Client: The target is a bacterial ribosomal protein L7/L12 C-terminal domain-containing protein.

Its sequence: MVEKKIVDPKHYGLPPRTVLIKMGQKKFIIVIKRKSRIIMKDALMILKKAEIIKTKISGASVELEITAPICSKSIKFLKENGIKILKEIQD

The starting minibinder: NNNFFKDDFKDLGVEFEPLKGTDTWVGYMEFEGAELHFYIDKNGKVTRVLADEPLSKKQRSLISDLKEVAKDAYKRYLAQ

Backbone model:
């Protein structure tokens, strides 16, 4: 059984406005619910947050959940750094 | 105690847990090479589906089946 919950980001060393979902013991999802396109500046910040989590929790995996468009350079960058990108499926 | 989904999705290989602080249930599975996440509201409606890859026809069929199972589970809950 895999428990899934919104957790307090400060507990993991992240800014308080970060939306963070924990799945089981070591899987985390960073949620970004903005309309503007995600670009490399954002991707770098997302990676920094992922590294903070991985520093606190050995063996953690981090994924990104978005509803906004994301540029192809940012997609490549995040995937190359082991961050899966979850996109909402269109009807 | 609103765990009316507990046993209904076993044949599909997904278990739903309440998302703490919301009236929403979240399920996770890997199927045919994609990671899938499902959100179901308190009325048995699948409100969001997320994936890490574009979906195949088989994966979309699974999502349709899951939506029907959720709707049926909620109907049984209301009828008890």
């Amino acid at each position: 059984m895999v428990e899934k919950k919104i957790v307090d980001p400060k507990h993991y060393g992240l800014p308080p406005r970060t939306v963070l979902i924990k799945m089981g013991q070591k899987k985390f999802i960073i949620v970004i619910k903005r309309k503007s396109r995600i670009i490399m500046k954002d991707a770098l910040m997302i990676l920094k947050k992922a590294e903070i989590i991985k520093t606190k929790i050995s063996g953690a995996s981090v994924e990104l959940e978005i509803t906004a468009p994301i540029c192809s350079k940012s997609i490549k960058f995040l995937k190359e750094n082991g961050i899966k990108i979850l996109k909402e499926i269109q009807d | 105690n609103n765990n009316f989904f507990k046993d209904d999705f076993k044949d599909l290989g997904v278990e739903f847990e309440p998302l703490k602080g919301t009236d929403t249930w979240v399920g996770y599975m890997e199927f045919e090479g994609a990671e899938l996440h499902f959100y179901i509201d308190k009325n048995g409606k699948v409100t969001r589906v997320l994936a890490d890859e574009p979906l195949s026809k088989k994966q979309r069929s699974l999502i349709s089946d899951l939506k029907e199972v959720a709707k049926d589970a909620y109907k049984r809950y209301l009828a008890q």

Consultant: All the structures and binding outcomes here are computer predictions, not measurements.

Client: How does the binder fare with Thr47→Leu, Leu50→Val and Tyr74→Phe?

Consultant: It scores far below the start, with no reliable placement on the target. Leu50, in the binder's fourth strand, rests against target Glu65, Leu86, Lys87 and Glu88, whereas binder Thr47 only grazes the target and Tyr74 makes no lasting contact. Valine may be too short to replace that leucine, but the substitutions aren't separated.

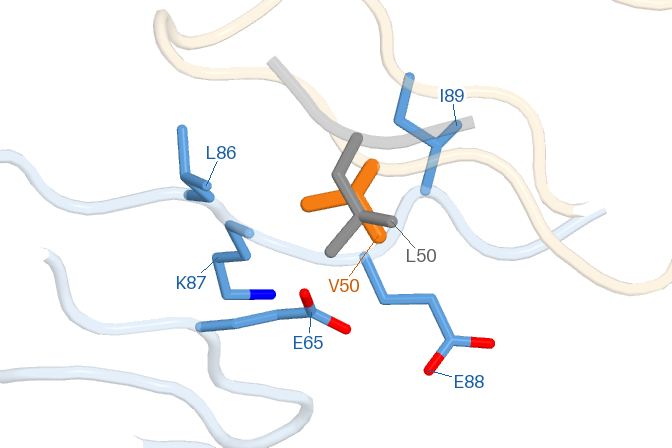
Binder Leu50→Val near target Glu65, Leu86, Lys87 and Glu88, with the old side chain gray, the new one orange and target residues blue. These views use one predicted model apiece and draw its polar contacts as dashes; some don't hold up in repeat predictions, and the text doesn't count them.

Client: What about Lys20→Pro, His37→Arg and Leu50→Val?

Consultant: This also ranks far worse than the start, and no convincing complex emerges. Binder loop residue Lys20 ordinarily touches target Lys5, and His37, in the third strand, touches target Leu86. Both mutants so far share Val50, which adds suspicion without proving it responsible.

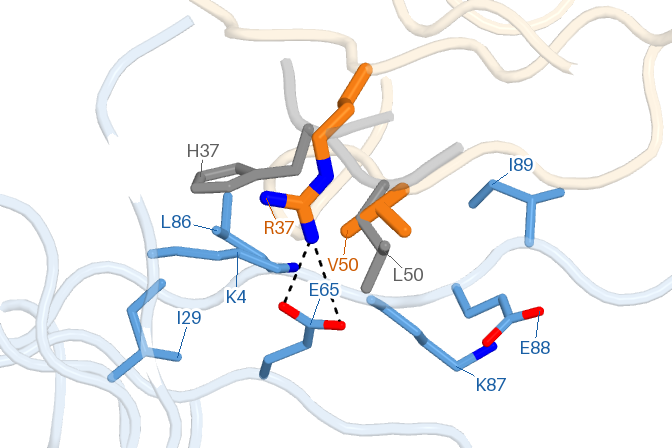
Binder Leu50→Val and His37→Arg near target Lys4, Glu65 and Leu86.

Client: And Val26→Asp alone?

Consultant: It comes out far behind in the prediction, without a dependable binding position. Val26, in the binder's second strand, lies against target Lys4. Aspartate might seem a good partner for lysine, but it probably sacrifices nonpolar packing, and it suits a strand less well than valine.

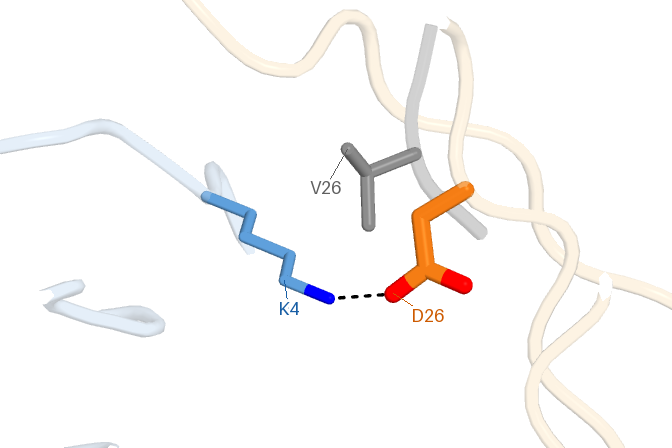
Binder Val26→Asp beside target Lys4.

Client: What does Glu53→Lys do?

Consultant: It ranks better and becomes the running best. Glu53, in a binder loop, only brushes target Lys79, and the lysine finds no steady partner, so local contacts don't explain the gain. Elsewhere, binder Lys20 gains a backbone hydrogen bond to target Lys4, and binder Leu19 reaches target Ile21. Binder Tyr28 trades a hydrogen bond with target Lys27 for packing against Ile29.

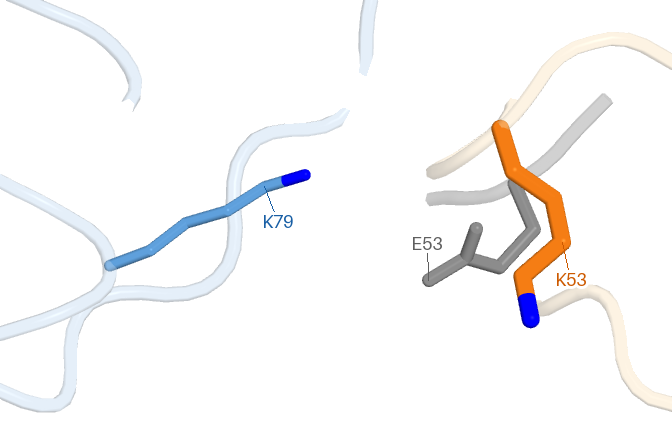
Binder Glu53→Lys beside target Lys79.

Client: Keeping Lys53, what about His37→Asp, Val49→Thr and Tyr74→Phe?

Consultant: That mutant scores far below the running best and cannot be placed with confidence. Binder His37 hydrogen-bonds to target Glu65, which could repel an aspartate. Binder Val49 meets target Ile89 through backbone pairing and packing, where a polar threonine may fit less well.

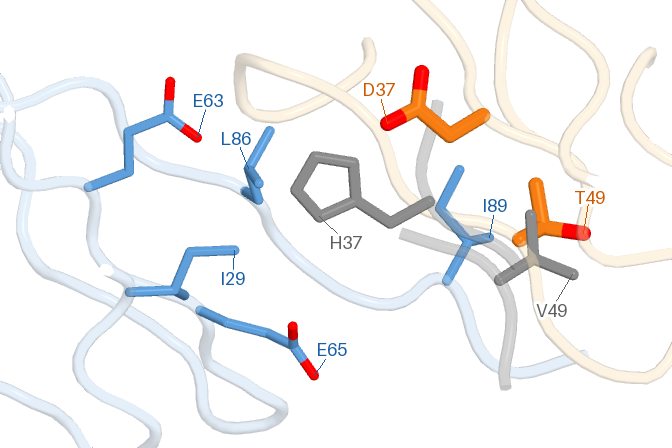
Binder Val49→Thr and His37→Asp near target Glu63, Glu65, Leu86 and Ile89.

Client: How about Glu17→Lys, Thr22→Ile and Leu55→Tyr?

Consultant: They fall far behind in the prediction. In the running best, these binder positions touch target Met1, Ile6 and Ile89, respectively. With all three changed and no trustworthy model of the complex, the cause remains open.

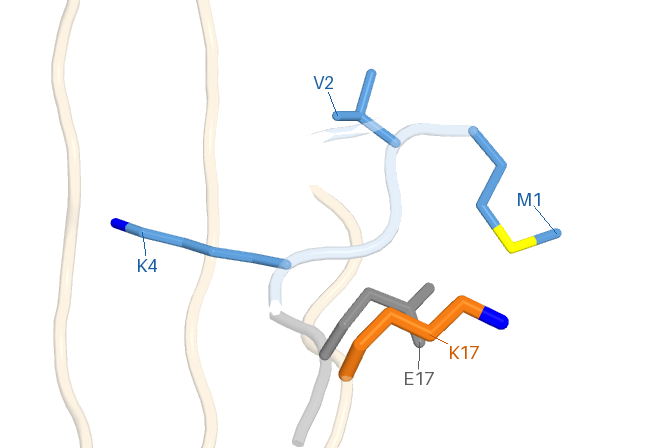
Binder Glu17→Lys near target Met1, Val2 and Lys4.

Client: And His37→Tyr, Leu50→Lys and Arg60→Thr?

Consultant: The mutant ranks far worse, and its docking is uncertain. Binder Arg60 is marginal to the interface, but His37 and Leu50 both cover target Glu65 and Leu86. A larger ring or a new charge could disrupt that shared packing.

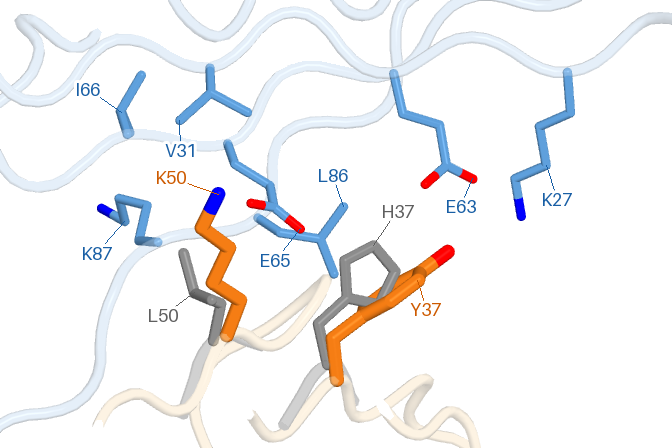
Binder Leu50→Lys and His37→Tyr, overlaid on the earlier design's pose, near target Glu63, Glu65 and Leu86.

Client: What happens with Glu17→Val, Lys20→Val and Lys53→Glu?

Consultant: This comes out ahead in the prediction and is the new running best. Val17, in the binder's first strand, extends its contact from target Met1 to Val2 and Glu3. Binder Val20 gives up a salt bridge to target Glu3 and a backbone bond to Ile6, but keeps the backbone bond to Lys4, which binder Pro18 now pairs with too. The restored Glu53 hydrogen-bonds to target Lys79 and Ile85. Valine favors extended backbones and may help pairing along the target's N-terminus, though no substitution can take individual credit.

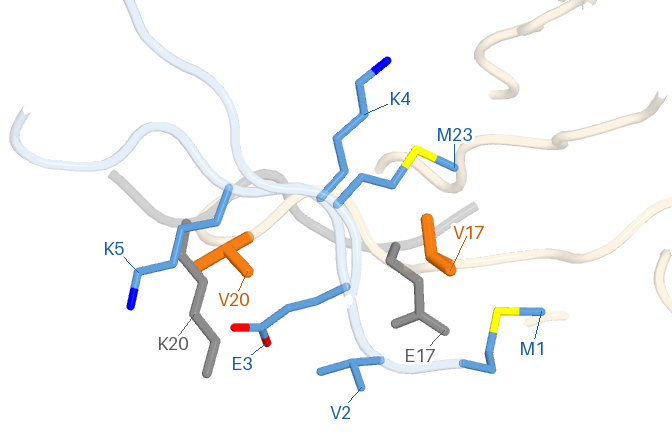
Binder Lys20→Val and Glu17→Val along target Met1 through Lys5.

Client: From there, what about Lys10→Asp, Glu35→Lys and Asp41→Asn?

Consultant: It scores far below the running best, with no settled binding position. Of these binder residues, only Glu35, in the third strand, steadily contacts the target, forming salt bridges to its Lys27 and Lys84. Reversing the charge plausibly turns attraction into repulsion, although the other substitutions could affect the fold.

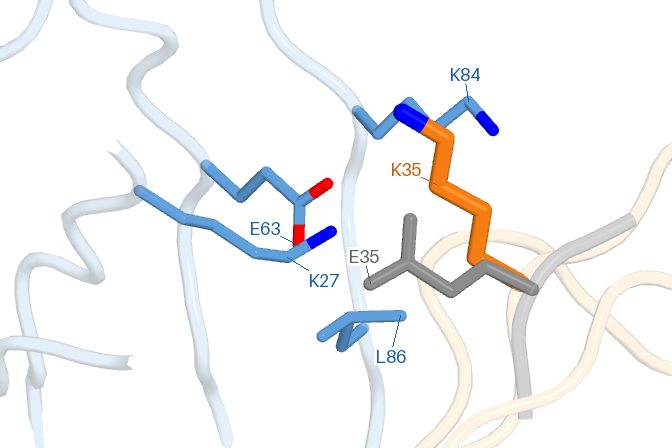
Binder Glu35→Lys, overlaid on the earlier design's pose, near target Lys27, Glu63, Lys84 and Leu86.

Client: And Glu15→Lys, Val20→Pro and Glu35→Tyr?

Consultant: These rank far worse too, leaving the complex unresolved. Tyrosine cannot make binder Glu35's salt bridges, and proline has no backbone NH to donate, which may disturb pairing with target Lys4. Either could contribute.

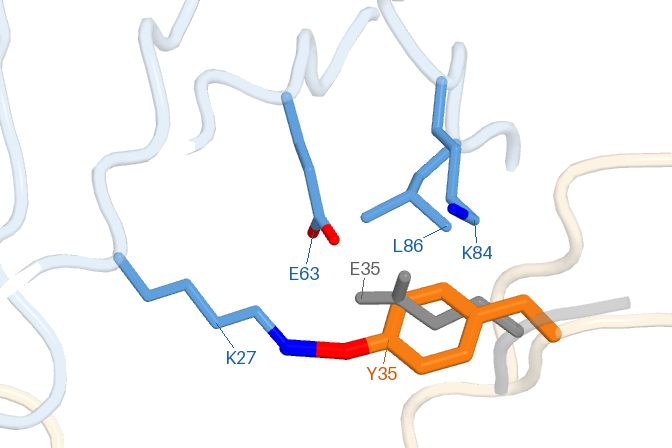
Binder Glu35→Tyr near target Lys27, Glu63, Lys84 and Leu86.

Client: What does His37→Arg do by itself?

Consultant: It comes out behind in the prediction. Binder His37 hydrogen-bonds to target Lys4 and touches Met23 and Leu86. Arginine keeps the Leu86 contact and forms salt bridges to target Glu63 and Glu65, but sits near the positive Lys4 and Lys84. Binder Glu35 also loses its bridge to target Lys27. Here the costs appear to outweigh the new attractions.

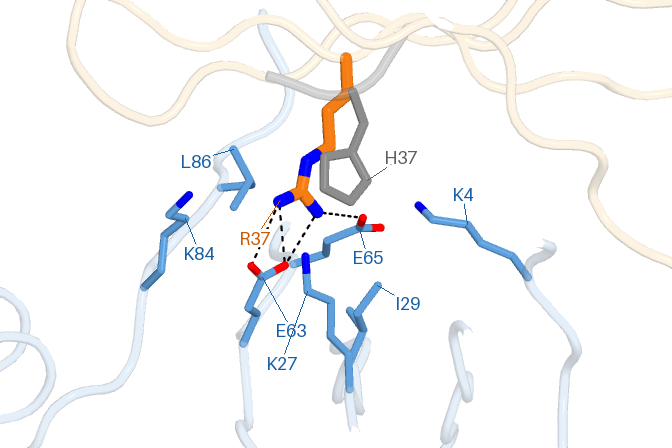
Binder His37→Arg among target Lys4, Glu63, Glu65, Lys84 and Leu86.

Client: How do Pro18→Phe, Val20→Arg and Ala51→Trp fare?

Consultant: Together they score far below the running best. Binder Phe18 packs against target Met1 instead of Glu3, and binder Arg20 gains a salt bridge to target Glu3 while approaching the positive Lys5. Binder Trp51 keeps alanine's contacts with target Lys87 and Ile89. Added bulk or repulsion may be responsible, but the contacts give no clear answer.

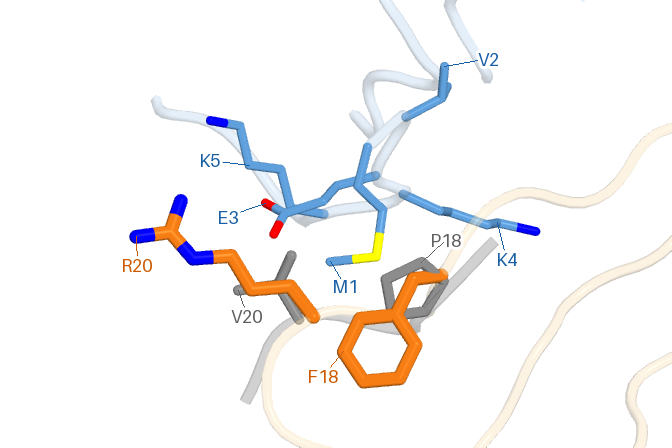
Binder Val20→Arg and Pro18→Phe along target Met1 through Lys5.

Client: What about Leu78→Met?

Consultant: It ranks worse. Neither side chain, in the binder's second helix, holds a contact with the target. Binder Val17 loses touch with target Met1, but the connection is unclear.

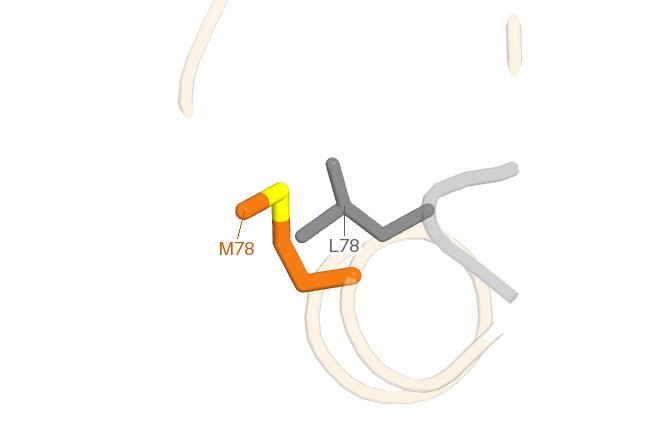
Binder Leu78→Met, with no target residue near enough to show.

Client: And Leu62→Tyr, in the same helix?

Consultant: That falls far behind in the prediction, with no credible docked arrangement. Binder Leu62 has no stable target contact, so the larger, more polar ring may upset the binder's own packing.

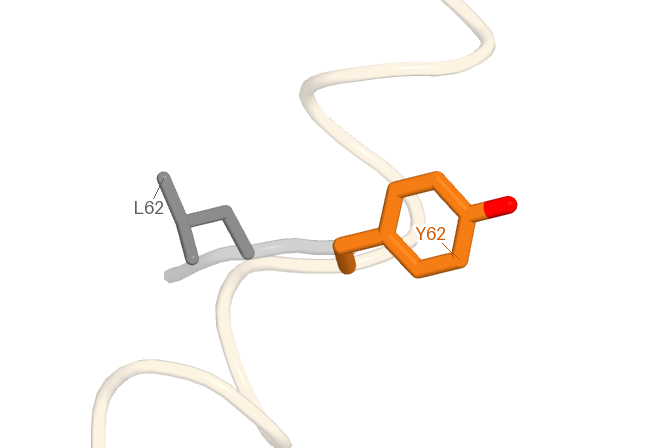
Binder Leu62→Tyr, overlaid on the earlier design's pose, with no target residue near enough to show.

Client: What about His37→Arg, Asp52→Ser and Tyr74→Phe together?

Consultant: This mutant scores above the running best and replaces it. Binder Arg37 again bridges to target Glu63 and Glu65. In the binder's loop, Ser52 settles against target Leu86, which aspartate only skims, while Phe74 stays off the interface. Binder Tyr28 gains packing and a hydrogen bond with target Lys4. Since Arg37 alone ranks worse, the gain seems to need Ser52, Phe74 or both.

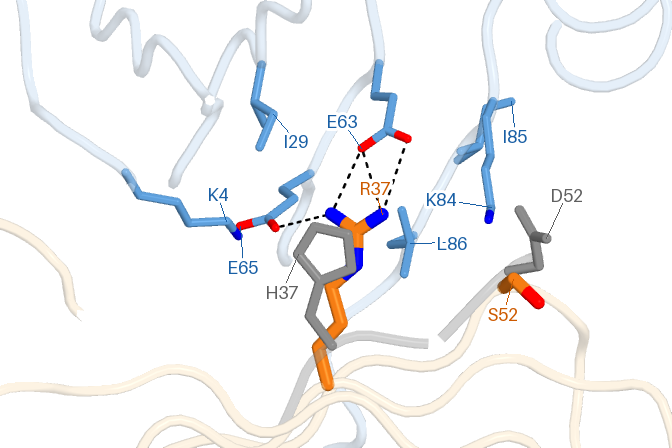
Binder His37→Arg and Asp52→Ser near target Glu63, Glu65, Lys84 and Leu86.

Client: With those carried forward, what does Ser52→Val do?

Consultant: It comes out behind in the prediction. Valine keeps the contact with target Leu86 and adds Lys84, but salt bridges disappear between binder Arg37 and target Glu65, and between binder Glu53 and target Lys79. The branched side chain may shift the loop unfavorably, despite some new contacts elsewhere.

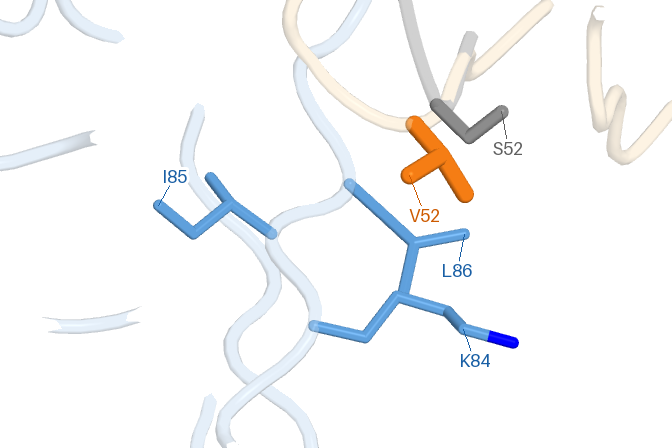
Binder Ser52→Val beside target Lys84, Ile85 and Leu86.

Client: And Arg37→Leu, Arg60→Val and Ile63→Leu?

Consultant: The result ranks far worse, and the binder docks differently. Its Leu37 lies against target Met40, Leu44 and Phe77, and the two helix positions lose their faint contact with target Ile89. Replacing arginine's salt bridges with a greasy side chain may favor this other patch, though that substitution isn't isolated.

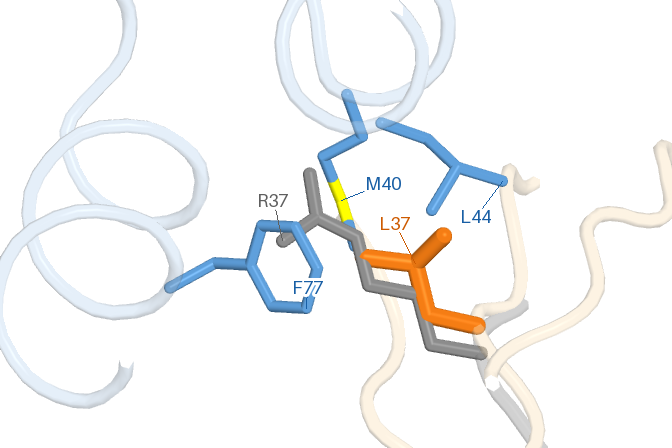
Binder Arg37→Leu near target Met40, Leu44 and Phe77, with the old binder overlaid on the new pose.

Client: How about Val17→Glu, Ser52→Asp and Lys71→Arg?

Consultant: It scores far below the running best. Binder Val17 nestles against target Glu3 and Lys4, whereas glutamate makes only glancing contacts, perhaps repelled by Glu3. Binder Asp52 gains a salt bridge to target Lys84, but binder Arg37 loses its bridge to Glu65. Binder position 71 has no steady contact either way, so the two reversions are the likelier causes.

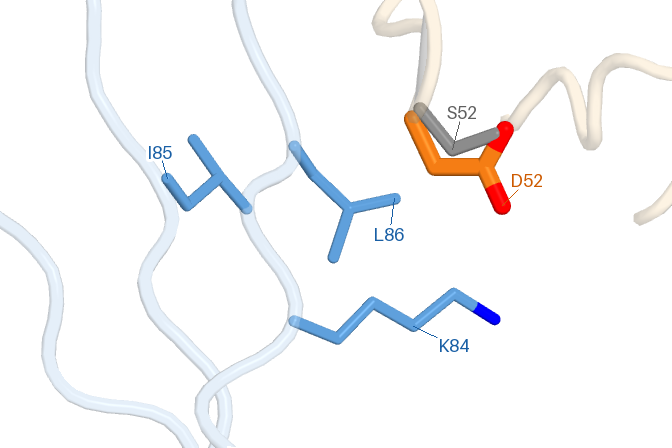
Binder Ser52→Asp beside target Lys84, Ile85 and Leu86.

Client: Which design is best overall?

Consultant: The one carrying Glu17→Val, Lys20→Val, His37→Arg, Asp52→Ser and Tyr74→Phe. It ranks far better than the start, and its interface is predicted with confidence.

Its sequence: NNNFFKDDFKDLGVEFVPLVGTDTWVGYMEFEGAELRFYIDKNGKVTRVLASEPLSKKQRSLISDLKEVAKDAFKRYLAQ

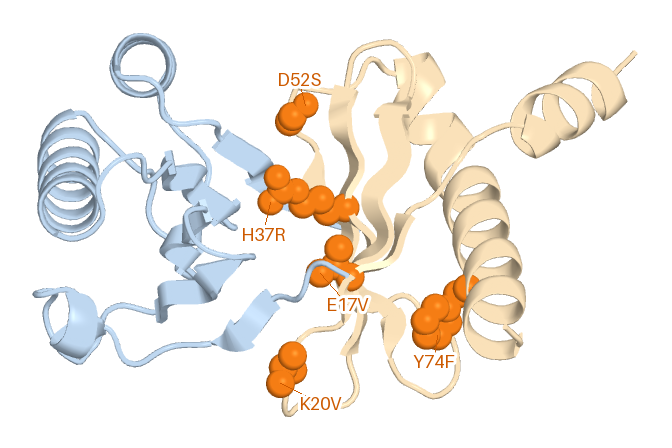
The final complex, with the target pale blue, the binder pale orange and side chains that differ from the start as orange spheres.

Client: So what does this target want from a binder?

Consultant: The predictions favor backbone pairing in two places. Binder Val49 and Ala51 pair with target Ile89 and Lys87, supported by nonpolar Leu50 and Leu55. Binder Pro18 and Val20 pair with target Lys4, with nonpolar Val17 and Leu19 alongside.

Around these, they favor matched charges: acidic binder Glu35 and Glu53 facing target Lys84 and Lys79, and basic binder Arg48 facing target Glu88. Binder Arg37 reaches target Glu63 and Glu65, but comes out ahead only in the company of small, neutral Ser52 and Phe74. Binder Tyr28 and Tyr39 add hydrogen bonds to target Lys4 and Glu65.

Single substitutions argue against Asp26, Val52, Tyr62 and Met78 in the binder, so positions away from the interface matter too. Combined mutants suggest, less firmly, avoiding a shorter or charged residue at 50, loss of the acid at 35, and proline at 20. An extra salt bridge does not guarantee better predicted binding on this mixed-charge surface.